Q: The target is a bacterial restriction endonuclease fold toxin: MTASAQVRDLAARGKTREAADVHYEDMVRARTGGTSQMINGREVDVVTSDALIQVKRTMTAVNRPKNFLSKSTRNQIKATLSSADEMGVRAEFWFKYGVHRDVRSYIEGKGGIVVTGFGD

The starting nanobody, numbered sequentially like the target, is: EVQLVESGGGLVQPGGSLRLSCAASGFTISDYVMSWVRQAPGKGLEWIGRIYRSGIILYNPSLKSLVTISRDNSKNTLYLQMNSLRAEDTATYYCATKTGSYRGNYIDYWGQGTTVTVSS

Modelled complex:
């Protein structure tokens, strides 16, 4: 997959982590055919006809599950689930580097779908 | 057998309005996510918007002020109202649906399209 203009611009400015995050999101968008959208005042990384998808490219979800499940992250997960339910679609959470079992249990326990192994 | 037939295209002057129709047969449109997509000459596909089974509508943010999607379930018909048309809106307009692919494939069925030409 060819890097987008946004990814190239971030990389040129030395924002390497941000460029990698956007690039991985772009890969998920290309795989699913989805687009980024604001849903109920919150950005959703990939919106499709079947799902609202949030994309995570962090080792914190693997190595430090309590830190990953901060109040901010829990609020994002719950808001995504609520919006997906309102729209009648799935809420999916894609993790590039995998996910700790406690994070998976939190998401799945609330009816979310965890996806791992894409783009590794 | 699923069929989607678009109509209502034609020549329109800049600043004008047009209502496109998509008559569906072989399935009930309220049971599926229905989309409008367009393709300008020499360009790729551009999503206009979609209506979810719940009745919630999402639009492409760049087109949101110009278009309105609706459906009439008693006629099994999807509509696209376009206002303040400009030359850049010249395209073939398709309605589309996804009947069941889970793996991020969003469109399984398309109509043949209806052509809108915006010109003086």
């Amino acid at each position: 997959m060819t890097a987008s203009a946004q990814v190239r611009d971030l990389a040129a400015r030395g924002k390497t982590r941000e460029a990698a995050d956007v690039h991985y999101e772009d890969m998920v968008r290309a795989r699913t055919g989805g687009t980024s959208q604001m849903i109920n005042g919150r950005e959703v990384d990939v919106v499709t006809s079947d799902a609202l998808i949030q994309v995570k490219r962090t080792m914190t979800a693997v190595n430090r599950p309590k830190n990953f499940l901060s109040k901010s992250t829990r609020n994002q997960i719950k808001a995504t689930l609520s919006s997906a339910d309102e729209m009648g679609v799935r809420a999916e959470f894609w993790f590039k580097y995998g996910v700790h079992r406690d994070v998976r249990s939190y998401i799945e326990g609330k009816g979310g779908i965890v996806v791992t192994g894409f783009g590794d | 057998e699923v069929q989607l037939v678009e109509s209502g295209g034609g020549l329109v002057q800049p600043g004008g309005s047009l209502r496109l129709s998509c008559a569906a047969s072989g399935f009930t449109i309220s049971d599926y996510v229905m989309s409008w997509v367009r393709q300008a000459p020499g360009k790729g596909l551009e999503w206009i918007g979609r209506i979810y089974r719940s009745g919630i509508i999402l639009y492409n943010p760049s087109l949101k002020s110009l278009v309105t999607i609706s459906r009439d379930n008693s006629k099994n018909t999807l509509y696209l109202q376009m206002n303040s048309l400009r030359a850049e809106d010249t395209a073939t307009y398709y309605c589309a649906t996804k009947t069941g692919s889970y793996r991020g494939n969003y469109i399984d069925y398309w109509g043949q399209g209806t052509t809108v030409t915006v010109s003086s």

A: All structures and binding effects here are computed predictions that only experiments could confirm.

Q: What do the binder changes Y52->K and K98->F do?

A: They give a large predicted loss. In the parent, CDR2's Y52 hydrogen-bonds to the target's T48 backbone and rests against S49, M87 and V89, while CDR3's K98 forms a salt bridge with target D50. The variant cannot be placed reliably, plausibly because both anchors are replaced.

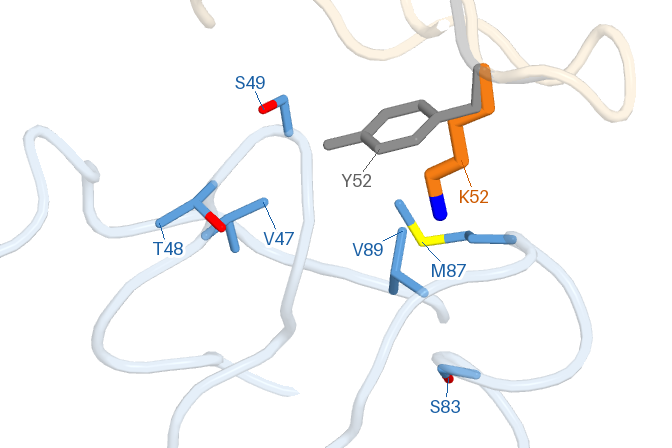
Y52->K is overlaid on the parent's pose near target T48, S49, M87 and V89, with the old side chain gray, the new orange and the target blue. Throughout, dashed lines are the polar contacts of just the one model drawn; a bond that most other predictions lack is treated as absent in the text.

Q: And R50->Y with S101->T?

A: This variant scores below the parent. Tyrosine at CDR2 position 50 meets target S49 as arginine does, and CDR3 position 101 has no lasting contact either way. However, the binder shifts and loses its salt bridge to target D50, which may explain the cost.

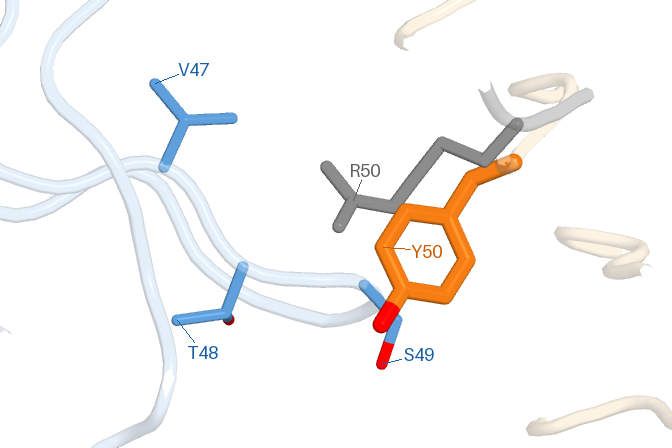
R50->Y is shown beside target V47, T48 and S49.

Q: How about S54->M and Y106->A?

A: The pair is expected to hurt. CDR2's S54 only grazes target E86 and M87, whereas methionine lies against M87. CDR3 position 106 has no steady contact before or after, so the contacts leave the loss unexplained.

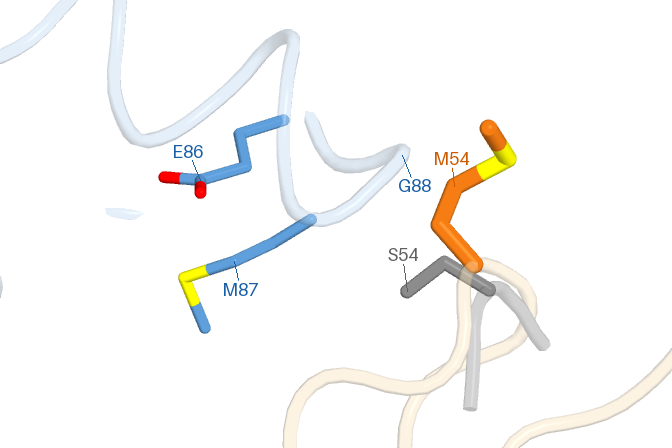
S54->M appears with target E86, M87 and G88.

Q: What about S54->I with K98->S?

A: The modelled interface deteriorates sharply, leaving no dependable pose. Serine cannot replace lysine's charge opposite target D50, and isoleucine removes a hydroxyl near target E86 and M87. Either could contribute.

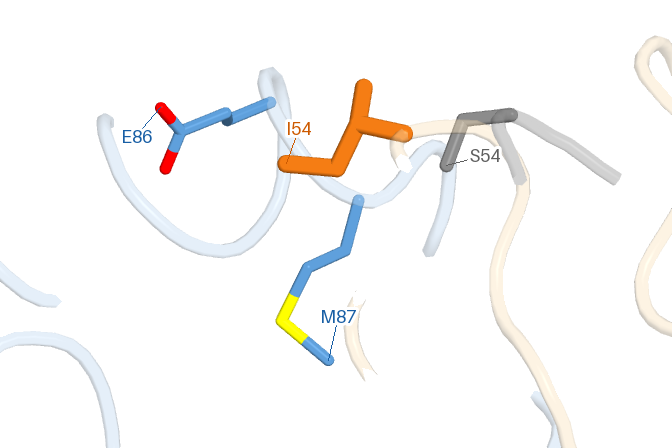
S54->I is drawn with target E86 and M87.

Q: What follows from R103->K and Y106->S?

A: A large predicted loss follows, with the pose uncertain. Neither CDR3 residue holds the target steadily in the parent, so direct contacts offer no explanation. An altered loop shape is one possibility.

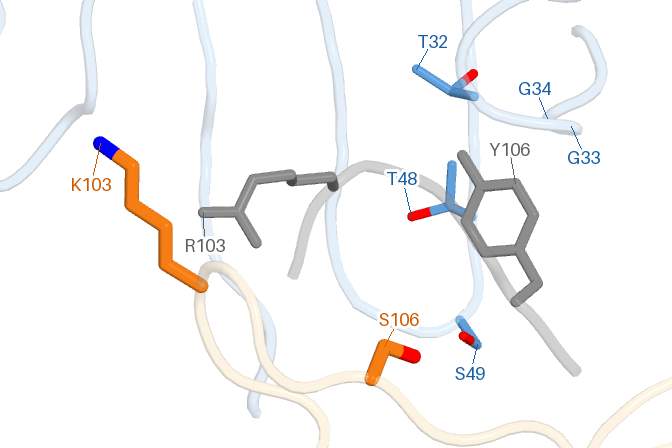
Y106->S and R103->K are overlaid on the parent's pose near target T32, G33, G34 and S49.

Q: How do R50->W and Y106->T fare?

A: They underperform in silico, and the binder's placement is unclear. Rigid tryptophan may fit poorly where flexible arginine meets target S49, though the change at 106 could also matter.

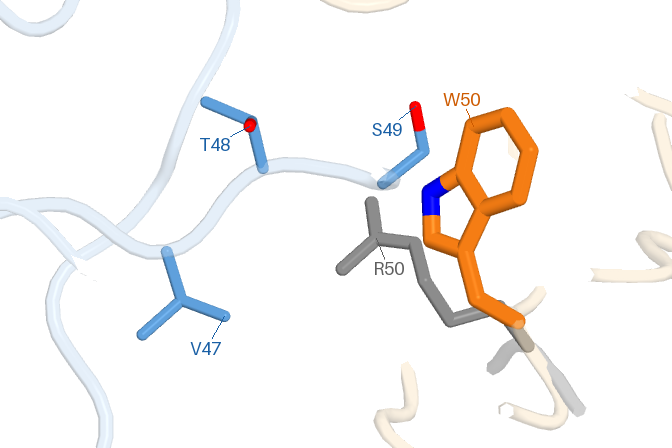
R50->W sits beside target V47, T48 and S49.

Q: And K98->S with Y106->E?

A: That is a predicted loss. The salt bridge to target D50 disappears, leaving S98 brushing target S49, while E106 skims the target's T32 to G34 stretch and S49. Binder S54 gains a hydrogen bond to the target's E86 backbone, and binder Y102 settles against target T32 and W94, apparently without compensating.

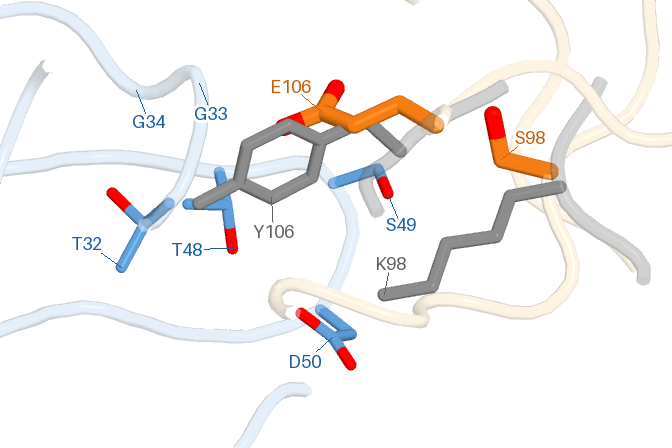
Y106->E and K98->S appear with target T32, G33, G34, S49 and D50.

Q: What happens with Y52->L and G104->W?

A: The variant scores far below the parent and has no reliable pose. Leucine lacks the hydroxyl for bonding to the target's T48 backbone. Tryptophan may also crowd or stiffen CDR3 where glycine just reaches target T32.

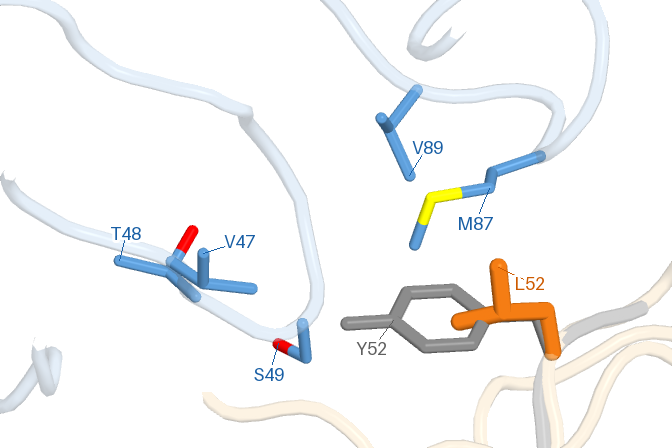
Y52->L is superimposed on the parent's pose near target T48, M87 and V89.

Q: What about V33->Y and Y59->N?

A: They are expected to hurt badly, and no clear binding mode emerges. CDR1's compact V33 sits against target S49, where tyrosine may be too large. CDR2's Y59 has only a glancing contact with target Q37, but its replacement may share responsibility.

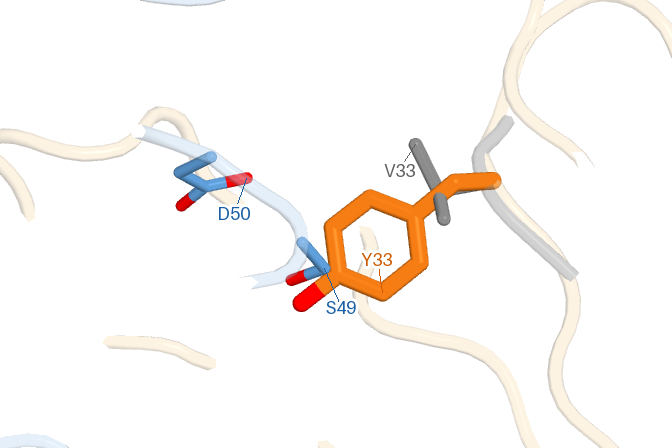
V33->Y is overlaid on the parent's pose beside target S49 and D50.

Q: Suppose Y52->L comes with K98->R?

A: The predicted loss is large, with placement unresolved. Leucine again removes the ring that lies against target S49, M87 and V89. Arginine keeps a positive charge for target D50 but has a different reach, and this pair cannot show whether it is tolerated alone.

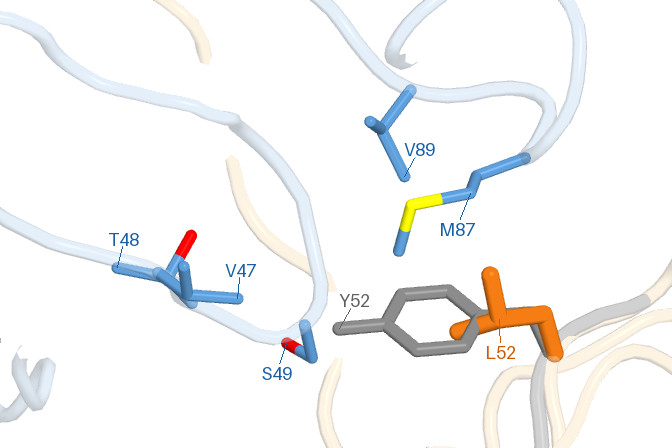
Y52->L is laid onto the parent's pose among target T48, S49, M87 and V89.

Q: How about S54->T and Y106->F?

A: This variant outperforms in silico and becomes the parent. Where serine merely grazes target E86 and M87, T54 nestles against both and hydrogen-bonds to their backbone. Threonine offers a hydroxyl, unlike methionine or isoleucine, and its methyl may help orient it. F106 lightly brushes target R31. The contacts point toward T54, but neither change is tested alone.

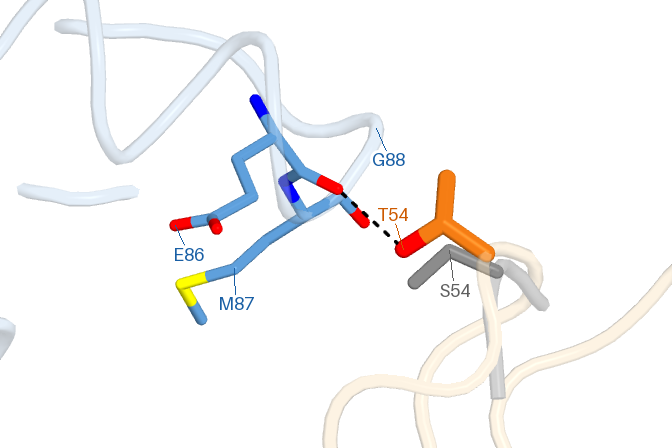
S54->T is shown with target E86, M87 and G88.

Q: What do V33->N and Y52->F do to that parent?

A: The modelled interface deteriorates, and the binder adopts a different pose. F52 keeps the ring contacts with target S49, M87 and V89 but loses the bond to T48. Position 33 trades contact with target S49 for a hydrogen bond to the M87 backbone. This suggests that tyrosine's hydroxyl matters, although N33 could also drive the rearrangement.

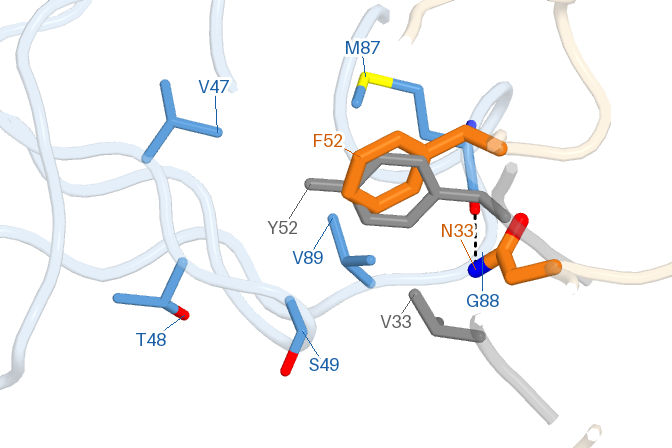
Y52->F and V33->N appear among target T48, S49, M87 and V89.

Q: And R50->Y with N105->L?

A: They score far below the parent. There, CDR3's N105 makes a backbone-to-backbone hydrogen bond with target T32, bonds to the G33 and S49 backbones and the S49 side chain, and lies against G33 and T48. Leucine, with no side-chain amide, keeps none of this, probably explaining much of the loss. Y50 still meets target S49, but the pose shifts and binder R103 loses the salt bridge it makes with target E92 in this parent.

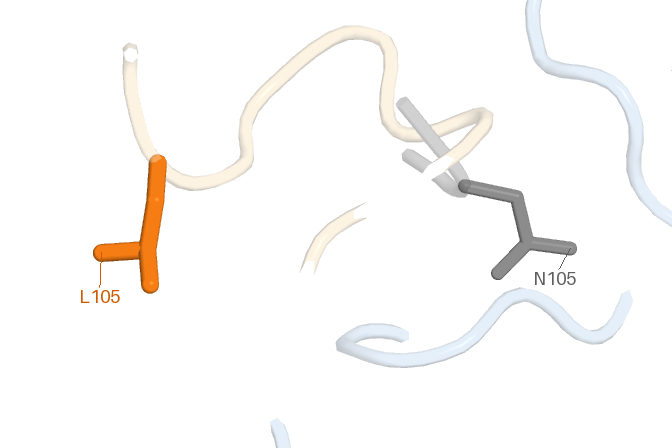
N105->L is shown with the parent laid onto the variant's pose and no target residue near enough to draw.

Q: What comes of R53->N and G104->L?

A: They underperform heavily in silico, without a trustworthy pose. In the parent, CDR2's R53 hydrogen-bonds to the target's G88 backbone, and the backbone of binder G104 bonds to target D50. Asparagine may be too short, and leucine may disfavor a turn that glycine allows.

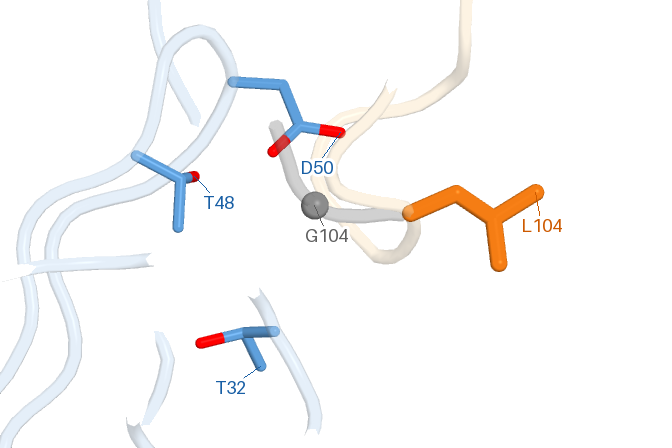
G104->L is overlaid on the parent's pose near target T32, T48 and D50.

Q: How do V33->R and R53->L fare?

A: A large predicted loss results, and the placement is uncertain. Arginine brings length and charge where valine fits against target S49, while leucine's side chain cannot hydrogen-bond to target G88. Both are plausible causes.

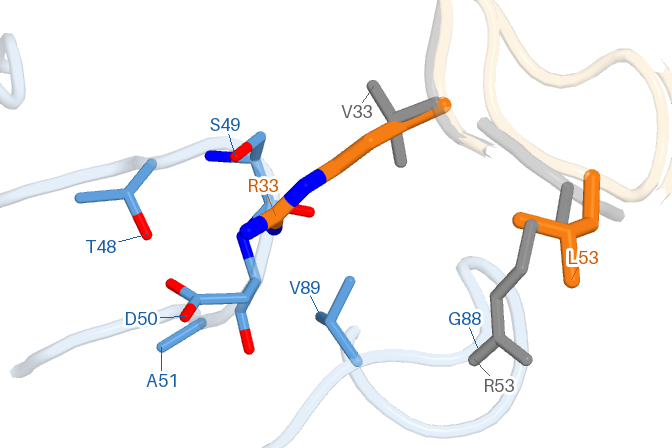
V33->R and R53->L are superimposed on the parent's pose near target S49, D50, G88 and V89.

Q: What about I56->F and Y102->R?

A: The modelled interface improves, and both changes carry forward. CDR2's I56 contacts target M87 in the parent, whereas F56 covers E86 as well, so the broader ring may suit this helix end. CDR3 position 102 only skims target D50 before and after, though arginine could add some attraction to that acid. The credit cannot be divided.

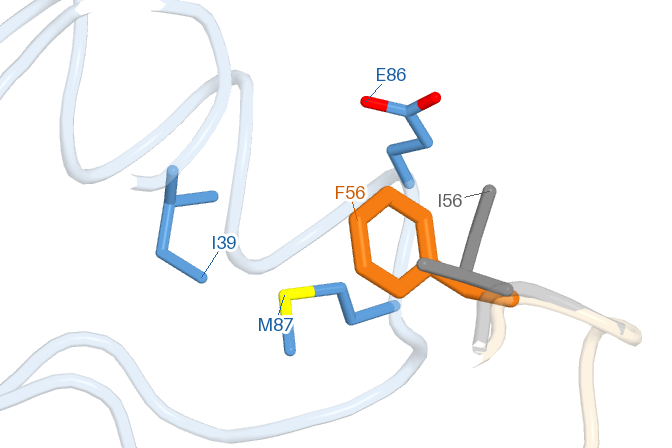
I56->F is drawn with target I39, E86 and M87.

Q: And R53->T with N105->Q?

A: The variant scores far below the parent. T53 loses the bond to target G88 and just brushes M87. Q105 keeps backbone bonds with target T32 and S49 and lies against G33, T48 and S49, but no longer hydrogen-bonds to G33 or the S49 side chain. Binder R50 also loses contact with target S49. Side-chain length may matter at both changed positions.

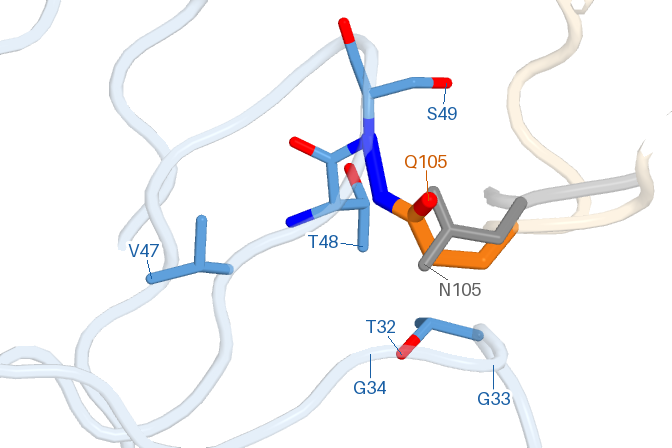
N105->Q appears among target T32, G33, T48 and S49.

Q: Which design comes out best overall?

A: The one carrying S54->T, I56->F, Y102->R and Y106->F scores far above the start, with a confidently predicted interface: EVQLVESGGGLVQPGGSLRLSCAASGFTISDYVMSWVRQAPGKGLEWIGRIYRTGFILYNPSLKSLVTISRDNSKNTLYLQMNSLRAEDTATYYCATKTGSRRGNFIDYWGQGTTVTVSS

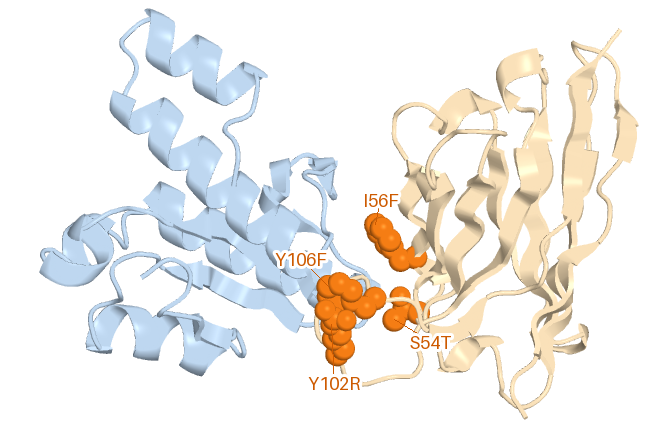
The whole final complex shows the target in pale blue, the binder in pale orange and the changed side chains as orange spheres.

Q: So what does this target want from a binder?

A: The predictions favor hydrogen bonds to its exposed backbone, surrounded by close packing. In CDR2, that means tyrosine at 52 for target T48, M87 and V89, long arginine at 53 for target G88, and small, hydroxyl-bearing threonine at 54 with an aromatic ring at 56 for target E86 and M87.

In CDR3, they favor positive K98 and R103 opposite target D50 and E92, although R103 also lies near the like-charged target R90. Glycine at 104 offers its backbone to target S49 and D50, the short amide of N105 bridges target G33 and S49, and F106 rests on target T32. Around these, binder V33 and R50 meet target S49, binder L58 covers target Q37, I39 and V47, and framework W47 and P61 also touch Q37.

Because every change comes paired, individual preferences remain inferences. Still, the predictions argue against bulk at binder positions 33 and 104, aromatic rings at 50, shortening R53, removing Y52's hydroxyl or K98's charge, and replacing N105, even with glutamine.